The target is a Na+-translocating membrane potential-generating system MpsC domain-containing protein from Leptolyngbyaceae.

Target sequence: MEGTVSNPPIVSSAASSSTASQTAGQLEREISQKMQALYKQQLGHQPGKVSCQLFDATLVVVLEDSITQPEQLLLEKGQTKLAEQVRADLSQAMMSPVKSLIESILNVEVLDLLSDATIKTKRTGIIAVLSHTPEVRNPEAIPKIKK

Starting nanobody, numbered sequentially rather than by an antibody scheme: QVQLQESGGGLVMTGGSLRLSCAVSGRTSGEQFVAWFRQAPGKEREFVSGMMLGIGKTYSADSVKDRFTISRDKTKNTVYLQMNSLKPEDTAVYYCAAFTRIRLPNSNDYIEKLYWGQGTQVTVSS

Predicted structure:
């Protein structure tokens, strides 16, 4: 049984701040893929599409088809208040895993993590406020706020 | 195929208690949500109590939240509904429901599918 060895730390991406090895786009794609897998692992439901974008020292993430089937069942059975309670509890449970995922991939601290969902359109939005702009091979590709 | 089998229903006097059981069997990759629903004659099936297994939180309809408790024995893969202080209005067929993962044939993917038991009658007499 091998599974625990999940771990060999990938030192180069974390330790080599002066020699960034990935582009902004590569990091965004990695976050999108691993975020999709994280939601499947933690909540039992895989979002259909995960999009994300770095903007200055901020990461914006949108998850499509992110409302779980039990939430939909509760809504269909007239339990809107309970469905909203489930969504709030699921969002709270995801805060730490999502923060850890972003920090591990971007090699920065997440200072604040804001999240909300729209059940009618099945979207979840996440804004992560970062300690600084992540180090990337193509820093000019990260949009900046003027001034 | 996944099957749910309820038991523990019966006739009970107002103020009494019953414990319903639901055994979950068959090929499954895990349950994400288990719940009890009920249906009285001439009415739609309504939610009673449920549990989101990944976060361990339970949810109950307002009409029963002070009287009914859902629980689960993971080792026996069995879901329970403890019903206390029963009222004639609780008379219904009680159904166990589960959202579970089913691995697709010839694939590493799975789907989430809702399964229902066949129901157990609870009758509360005055």

All structures and binding outcomes here are computed predictions, and none comes from an experiment.

The first variant is R101L+Y110W+E112I, all in CDR3. In the starting design, R101 grazes target K40 and G44, Y110 rests against K40, and E112 hydrogen-bonds to target H45, including its backbone. The variant is a far poorer predicted binder, with no reliable placement on the target. Losing the H45 bonds may contribute, but so may the bulkier ring or the loss of arginine.

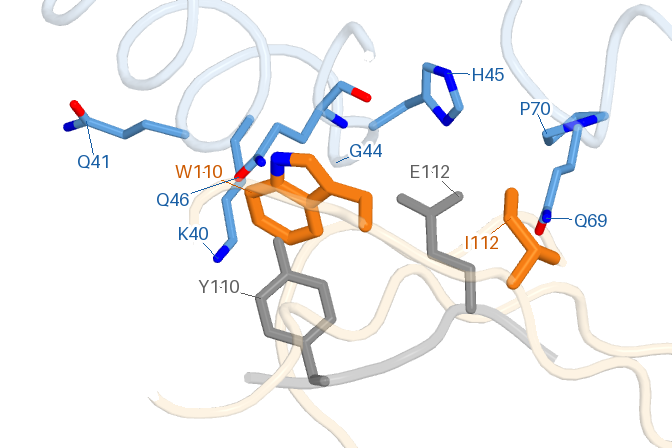
E112I and Y110W overlaid on the earlier pose near target K40 and H45, with old side chains gray, new ones orange and target residues blue. Throughout, dashed lines are the polar contacts of just the one model drawn; the text goes by what most predictions agree on, which may be fewer bonds.

G54L+R101K replaces a CDR2 glycine that skims target Q42 and shortens the lightly engaged R101. Predicted binding is about the same, so the starting sequence remains the working design. L54 meets target L43, K101 has no steady contact, and binder E112 gains a hydrogen bond to target Q69. There seems to be room for leucine at 54, though the pair brings no net gain.

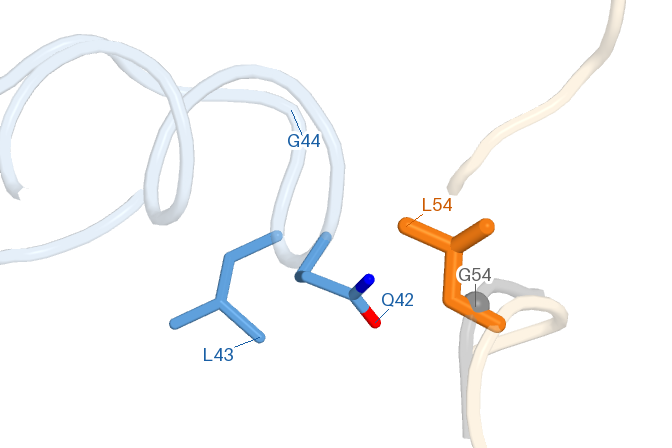
G54L beside target Q42, L43 and G44.

In F33R+M52F+I55V+E112A, the original F33 of CDR1 lies on target P70, M52 on P70, V86 and L90, and I55 on D89 and L90, while E112 bonds to H45. The modelled interface deteriorates sharply, leaving no dependable pose. A charge beside P70 and a rigid ring in place of flexible methionine could each disturb this nonpolar patch.

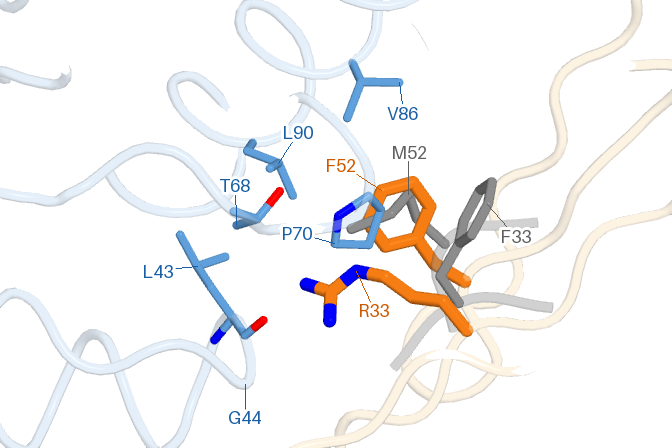
M52F and F33R overlaid on the earlier pose near target P70, V86 and L90.

E112T+L114F changes the CDR3 residues that bond to target H45 and cover target L73. It is predicted to bind much worse, and its position is uncertain. Threonine may be too short to reach H45, or phenylalanine may fit poorly with binder F99 already on L73.

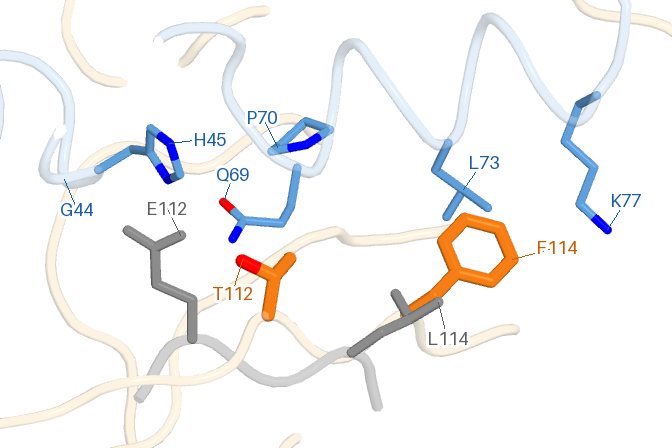
E112T and L114F near target H45, Q69 and L73.

I55A+R101I+Y110L alters the contact of I55 with target D89 and L90, the light touch of R101 on K40 and G44, and the ring of Y110 against K40. This variant badly underperforms in silico and finds no settled pose. All three side chains shrink, so lost packing is a plausible cause.

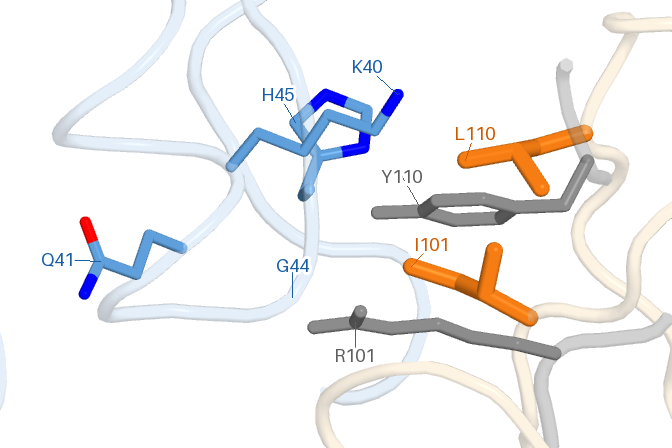
Y110L and R101I overlaid on the earlier pose near target K40 and G44.

I55F+F99Y enlarges the residue on target D89 and L90 and adds a hydroxyl to the CDR3 ring on target Q69, P70 and L73. The pair is predicted to be very harmful. F55 keeps only L90, and Y99 keeps Q69 and L73 but loses P70. Binder K57 gains a salt bridge to D89, which apparently cannot offset the disturbed packing.

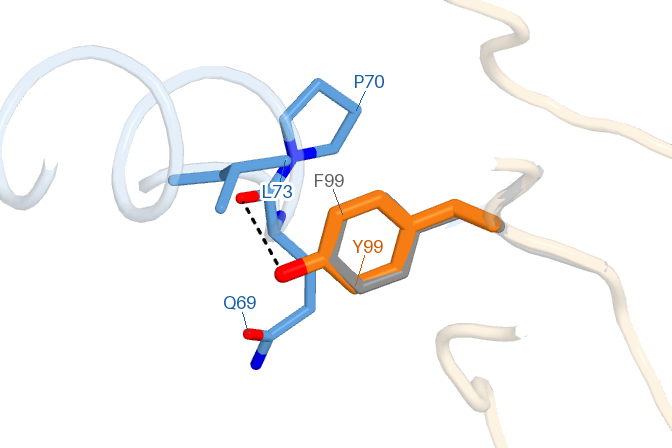
F99Y beside target Q69, P70 and L73.

F33L+Y59F+R101K changes the ring on target P70, the peripheral R101, and a CDR2 tyrosine that lies along target Q85, V86 and D89 and hydrogen-bonds to D89. The result is a much poorer predicted binder that cannot be placed reliably. Since R101K was tolerated alongside G54L, suspicion falls on the missing tyrosine hydroxyl or the lost ring at 33.

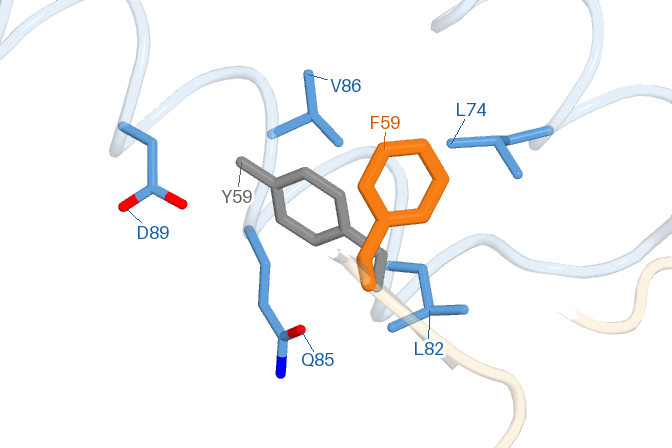
Y59F overlaid on the earlier pose near target Q85, V86 and D89.

F33L+I55T+E112D puts smaller residues where the binder meets target P70, the D89 and L90 pair, and H45, respectively. Predicted binding is far worse, with no clear binding mode. Aspartate keeps the charge but may lack the reach for H45, and leucine may cover proline less well than a flat ring does.

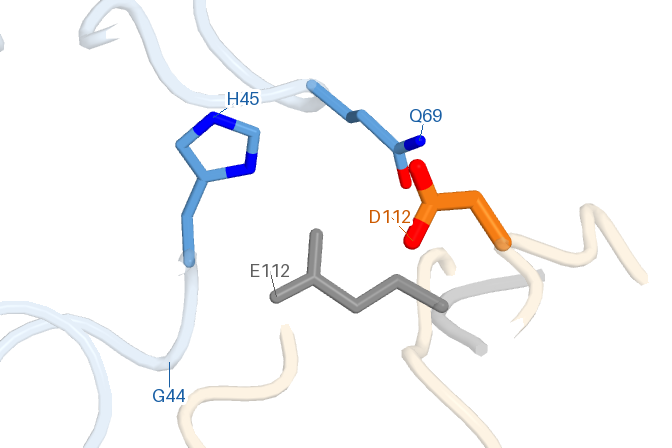
E112D overlaid on the earlier pose near target G44, H45 and Q69.

F33L+I55R+Y59H+E112L changes those same contacts plus the tyrosine along target Q85, V86 and D89. The modelled interface deteriorates severely, and no trustworthy pose remains. Histidine may fail to reproduce tyrosine's bond to D89, but four simultaneous substitutions obscure the cause.

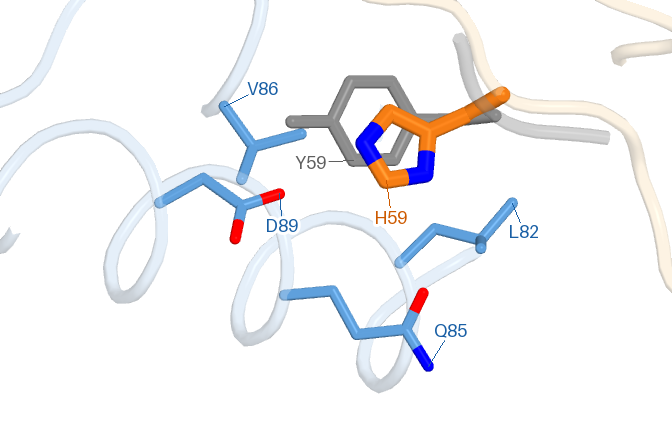
Y59H overlaid on the earlier pose near target Q85, V86 and D89.

G54P+I55D+F99E replaces the glycine near target Q42, the isoleucine on D89 and L90, and the ring on Q69, P70 and L73. It underperforms heavily in silico, without a convincing placement. D55 could repel target D89, E99 would bring charge to a largely nonpolar surface, and proline may distort CDR2.

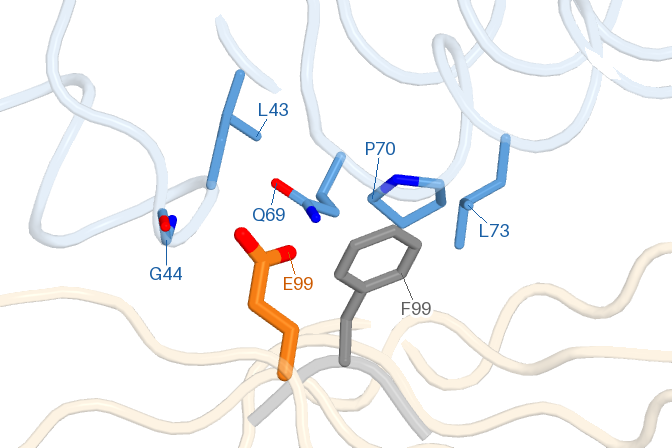
F99E near target Q69, P70 and L73.

F99N+L114W changes two CDR3 residues that share target L73, with F99 also touching Q69 and P70. This variant is a better predicted binder and becomes the working design. N99 hydrogen-bonds to Q69 and still touches P70, while W114 spans P70 and L73. Binder M52 loses target V86, and E112 loses its bond to the H45 backbone. The substitutions look complementary: tryptophan takes over the nonpolar surface, while the smaller asparagine may make room for it and gives Q69 a polar partner. Neither is tested alone.

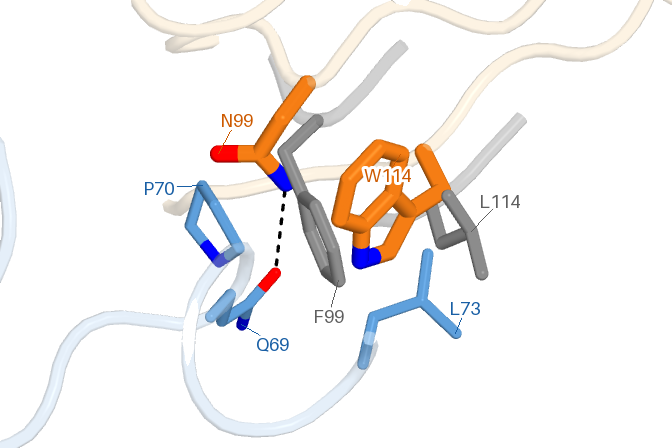
F99N and L114W beside target Q69, P70 and L73.

Q32I+Y59L alters a CDR1 glutamine that now only brushes target L43 and G44, and the tyrosine that covers Q85 and V86 and bonds to D89. It is predicted to bind far worse than the new working design, and its pose is unresolved. Leucine offers neither a ring nor a hydroxyl, making Y59L the likelier cause.

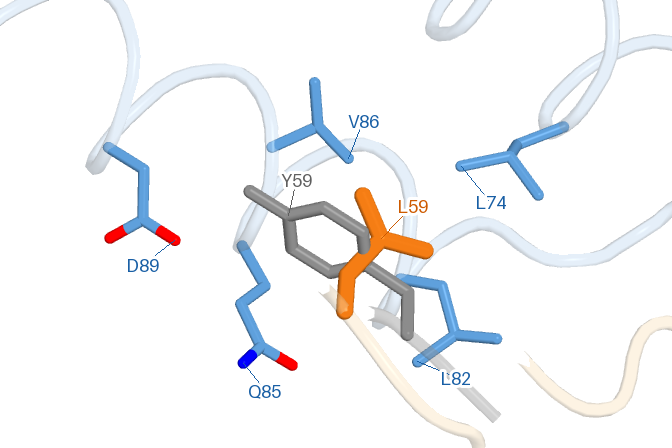
Y59L near target Q85, V86 and D89.

Q32E+F33L+N99V+D109E changes that same glutamine, the F33 ring on target P70, the N99 amide bonded to Q69, and a CDR3 aspartate salt-bridged to target K40. The set is predicted to be strongly harmful and yields no reliable complex. Valine's side chain cannot bond to Q69, and both it and L33 may weaken the fit around P70.

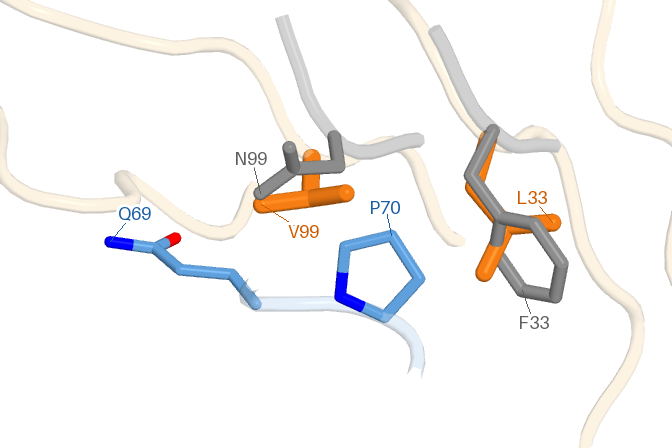
N99V and F33L overlaid on the earlier pose near target Q69 and P70.

In T28G+Y110F+E112V, the old T28 of CDR1 has no steady contact, Y110 leans on target K40, and E112 touches G44, H45 and Q69, with a hydrogen bond to H45. The modelled interface improves, and all three substitutions are carried forward. F110 contacts K40 and G44, V112 contacts G44 and Q69, and they make backbone hydrogen bonds to K40 and Q69, respectively. Binder W116 gains target L73, while G28 stays out of contact. Compact, less polar side chains may let CDR3 settle close enough for its backbone to bond. The H45 bond is evidently dispensable here, so its loss may not explain the earlier results at 112.

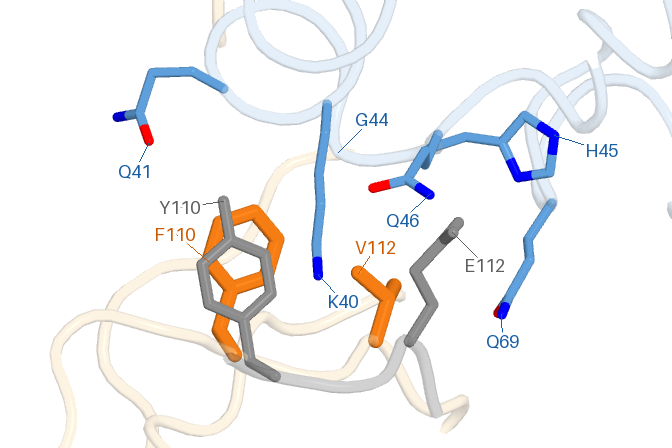
E112V and Y110F near target K40, G44 and Q69.

I55T+K57S shortens two CDR2 side chains that both rest on target D89. The variant is a far poorer predicted binder with no well-defined pose. Removing a positive charge beside D89 while trimming the neighbouring packing may release this side of the interface.

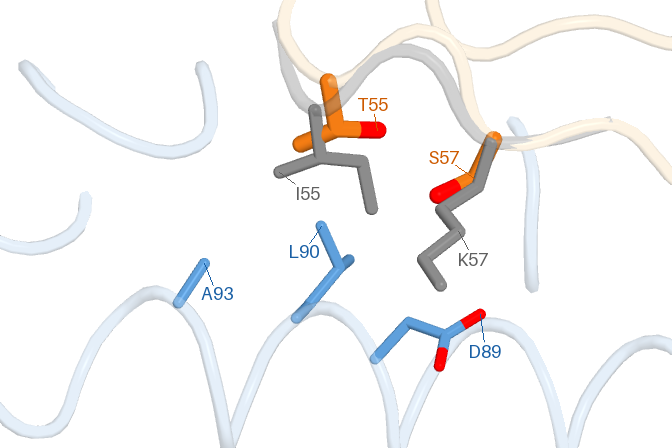
I55T and K57S overlaid on the earlier pose near target D89, L90 and A93.

F33L+Y59E+V112P replaces the ring on target P70, the tyrosine bonded to D89, and the valine whose backbone bonds to Q69. Predicted binding falls steeply, and the binder has no dependable placement. Glutamate could repel D89, and proline, which lacks a backbone NH, may disrupt the Q69 bond.

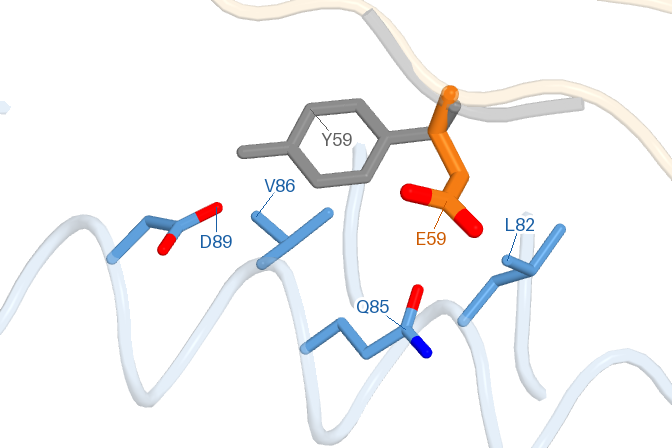
Y59E overlaid on the earlier pose near target Q85, V86 and D89.

N99Y+R101V+W114Y changes the asparagine bonded to target Q69, an arginine now bonded to the backbone of target Q41, and the tryptophan over P70 and L73. It greatly underperforms in silico, with no credible pose. Tyrosines at both 99 and 114 may undo the pairing of a small residue with a large one, and valine cannot replace arginine's hydrogen bond.

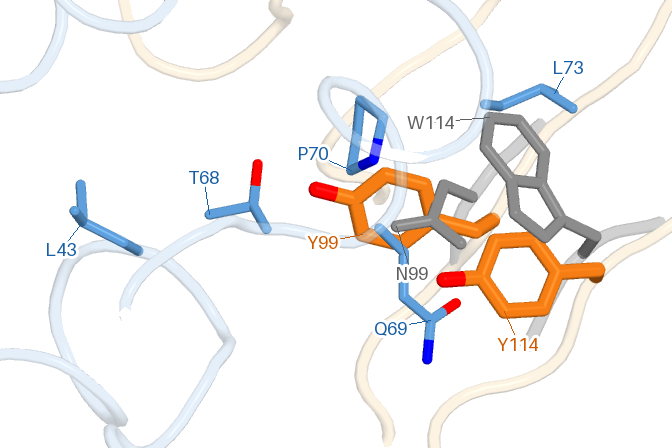
W114Y and N99Y overlaid on the earlier pose near target Q69, P70 and L73.

In E31I+Q32I+G54L+I55T, the old E31 and G54 have no steady contact, Q32 skims target L43, G44 and P70, and I55 rests on D89. The combination is predicted to be helpful and becomes the working design. I31 stays out of contact, and I32 keeps the same light touches. L54 grazes target Q42, L43, L90 and A93, and T55 grazes D89, L90 and A93. Binder K57 gains a salt bridge to D89, while W116 loses L73. The bridge may help, but these contacts do not fully explain the gain. Tolerance of I55T and Q32I here points to K57S and Y59L as the more likely problems in their earlier pairings.

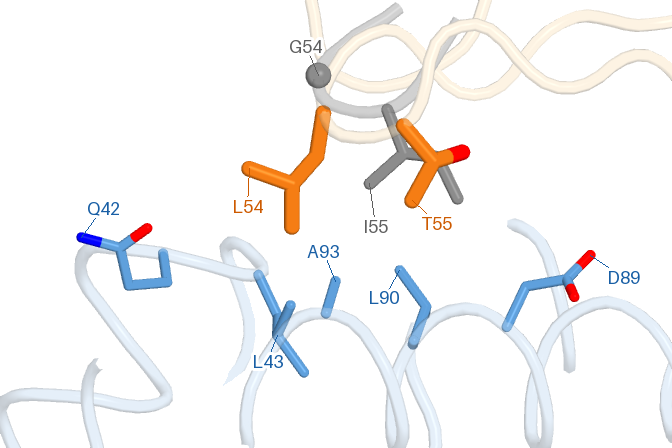
I55T and G54L near target L43, D89, L90 and A93.

The best design overall, a far better predicted binder than the start and with a confidently modelled interface, carries T28G+E31I+Q32I+G54L+I55T+F99N+Y110F+E112V+L114W.

Final sequence: QVQLQESGGGLVMTGGSLRLSCAVSGRGSGIIFVAWFRQAPGKEREFVSGMMLLTGKTYSADSVKDRFTISRDKTKNTVYLQMNSLKPEDTAVYYCAANTRIRLPNSNDFIVKWYWGQGTQVTVSS

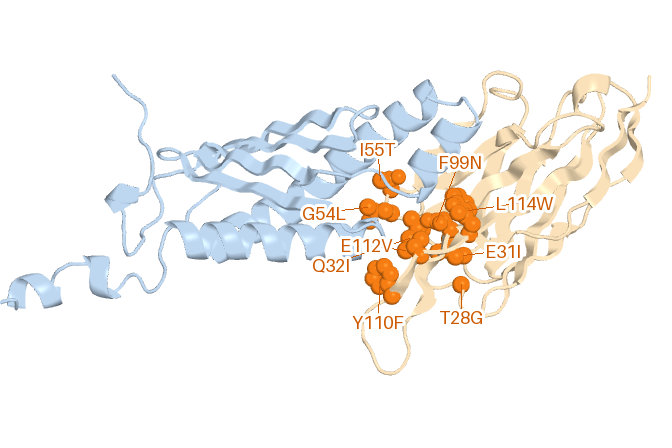
The final complex, with the target pale blue, the binder pale orange and side chains that differ from the start as orange spheres.

The predictions favor broad nonpolar cover of target P70 and L73, supplied by binder F33, M52, W114 and framework F37, with a small polar residue at 99 to bond to target Q69. Framework F47 extends the interface over target L74, Q79 and L82, though neither framework ring is varied. Around target D89, they favor tyrosine at binder position 59 for packing and a hydrogen bond, and lysine at 57 for a salt bridge. Along target K40 to G44, they favor a CDR3 with acidic D109, aromatic F110, compact V112 and an R101 that bonds to the target backbone. Binder positions 28, 31, 32, 54 and 55 accept change in at least some combinations.

The predictions argue against replacing binder F33 or Y59, putting acids near target D89, placing tyrosine or glutamate at 99, or introducing proline at 54 or 112. Every variant combines substitutions, so these preferences are inferences, and groups such as F99N+L114W are best kept together until their members are examined separately.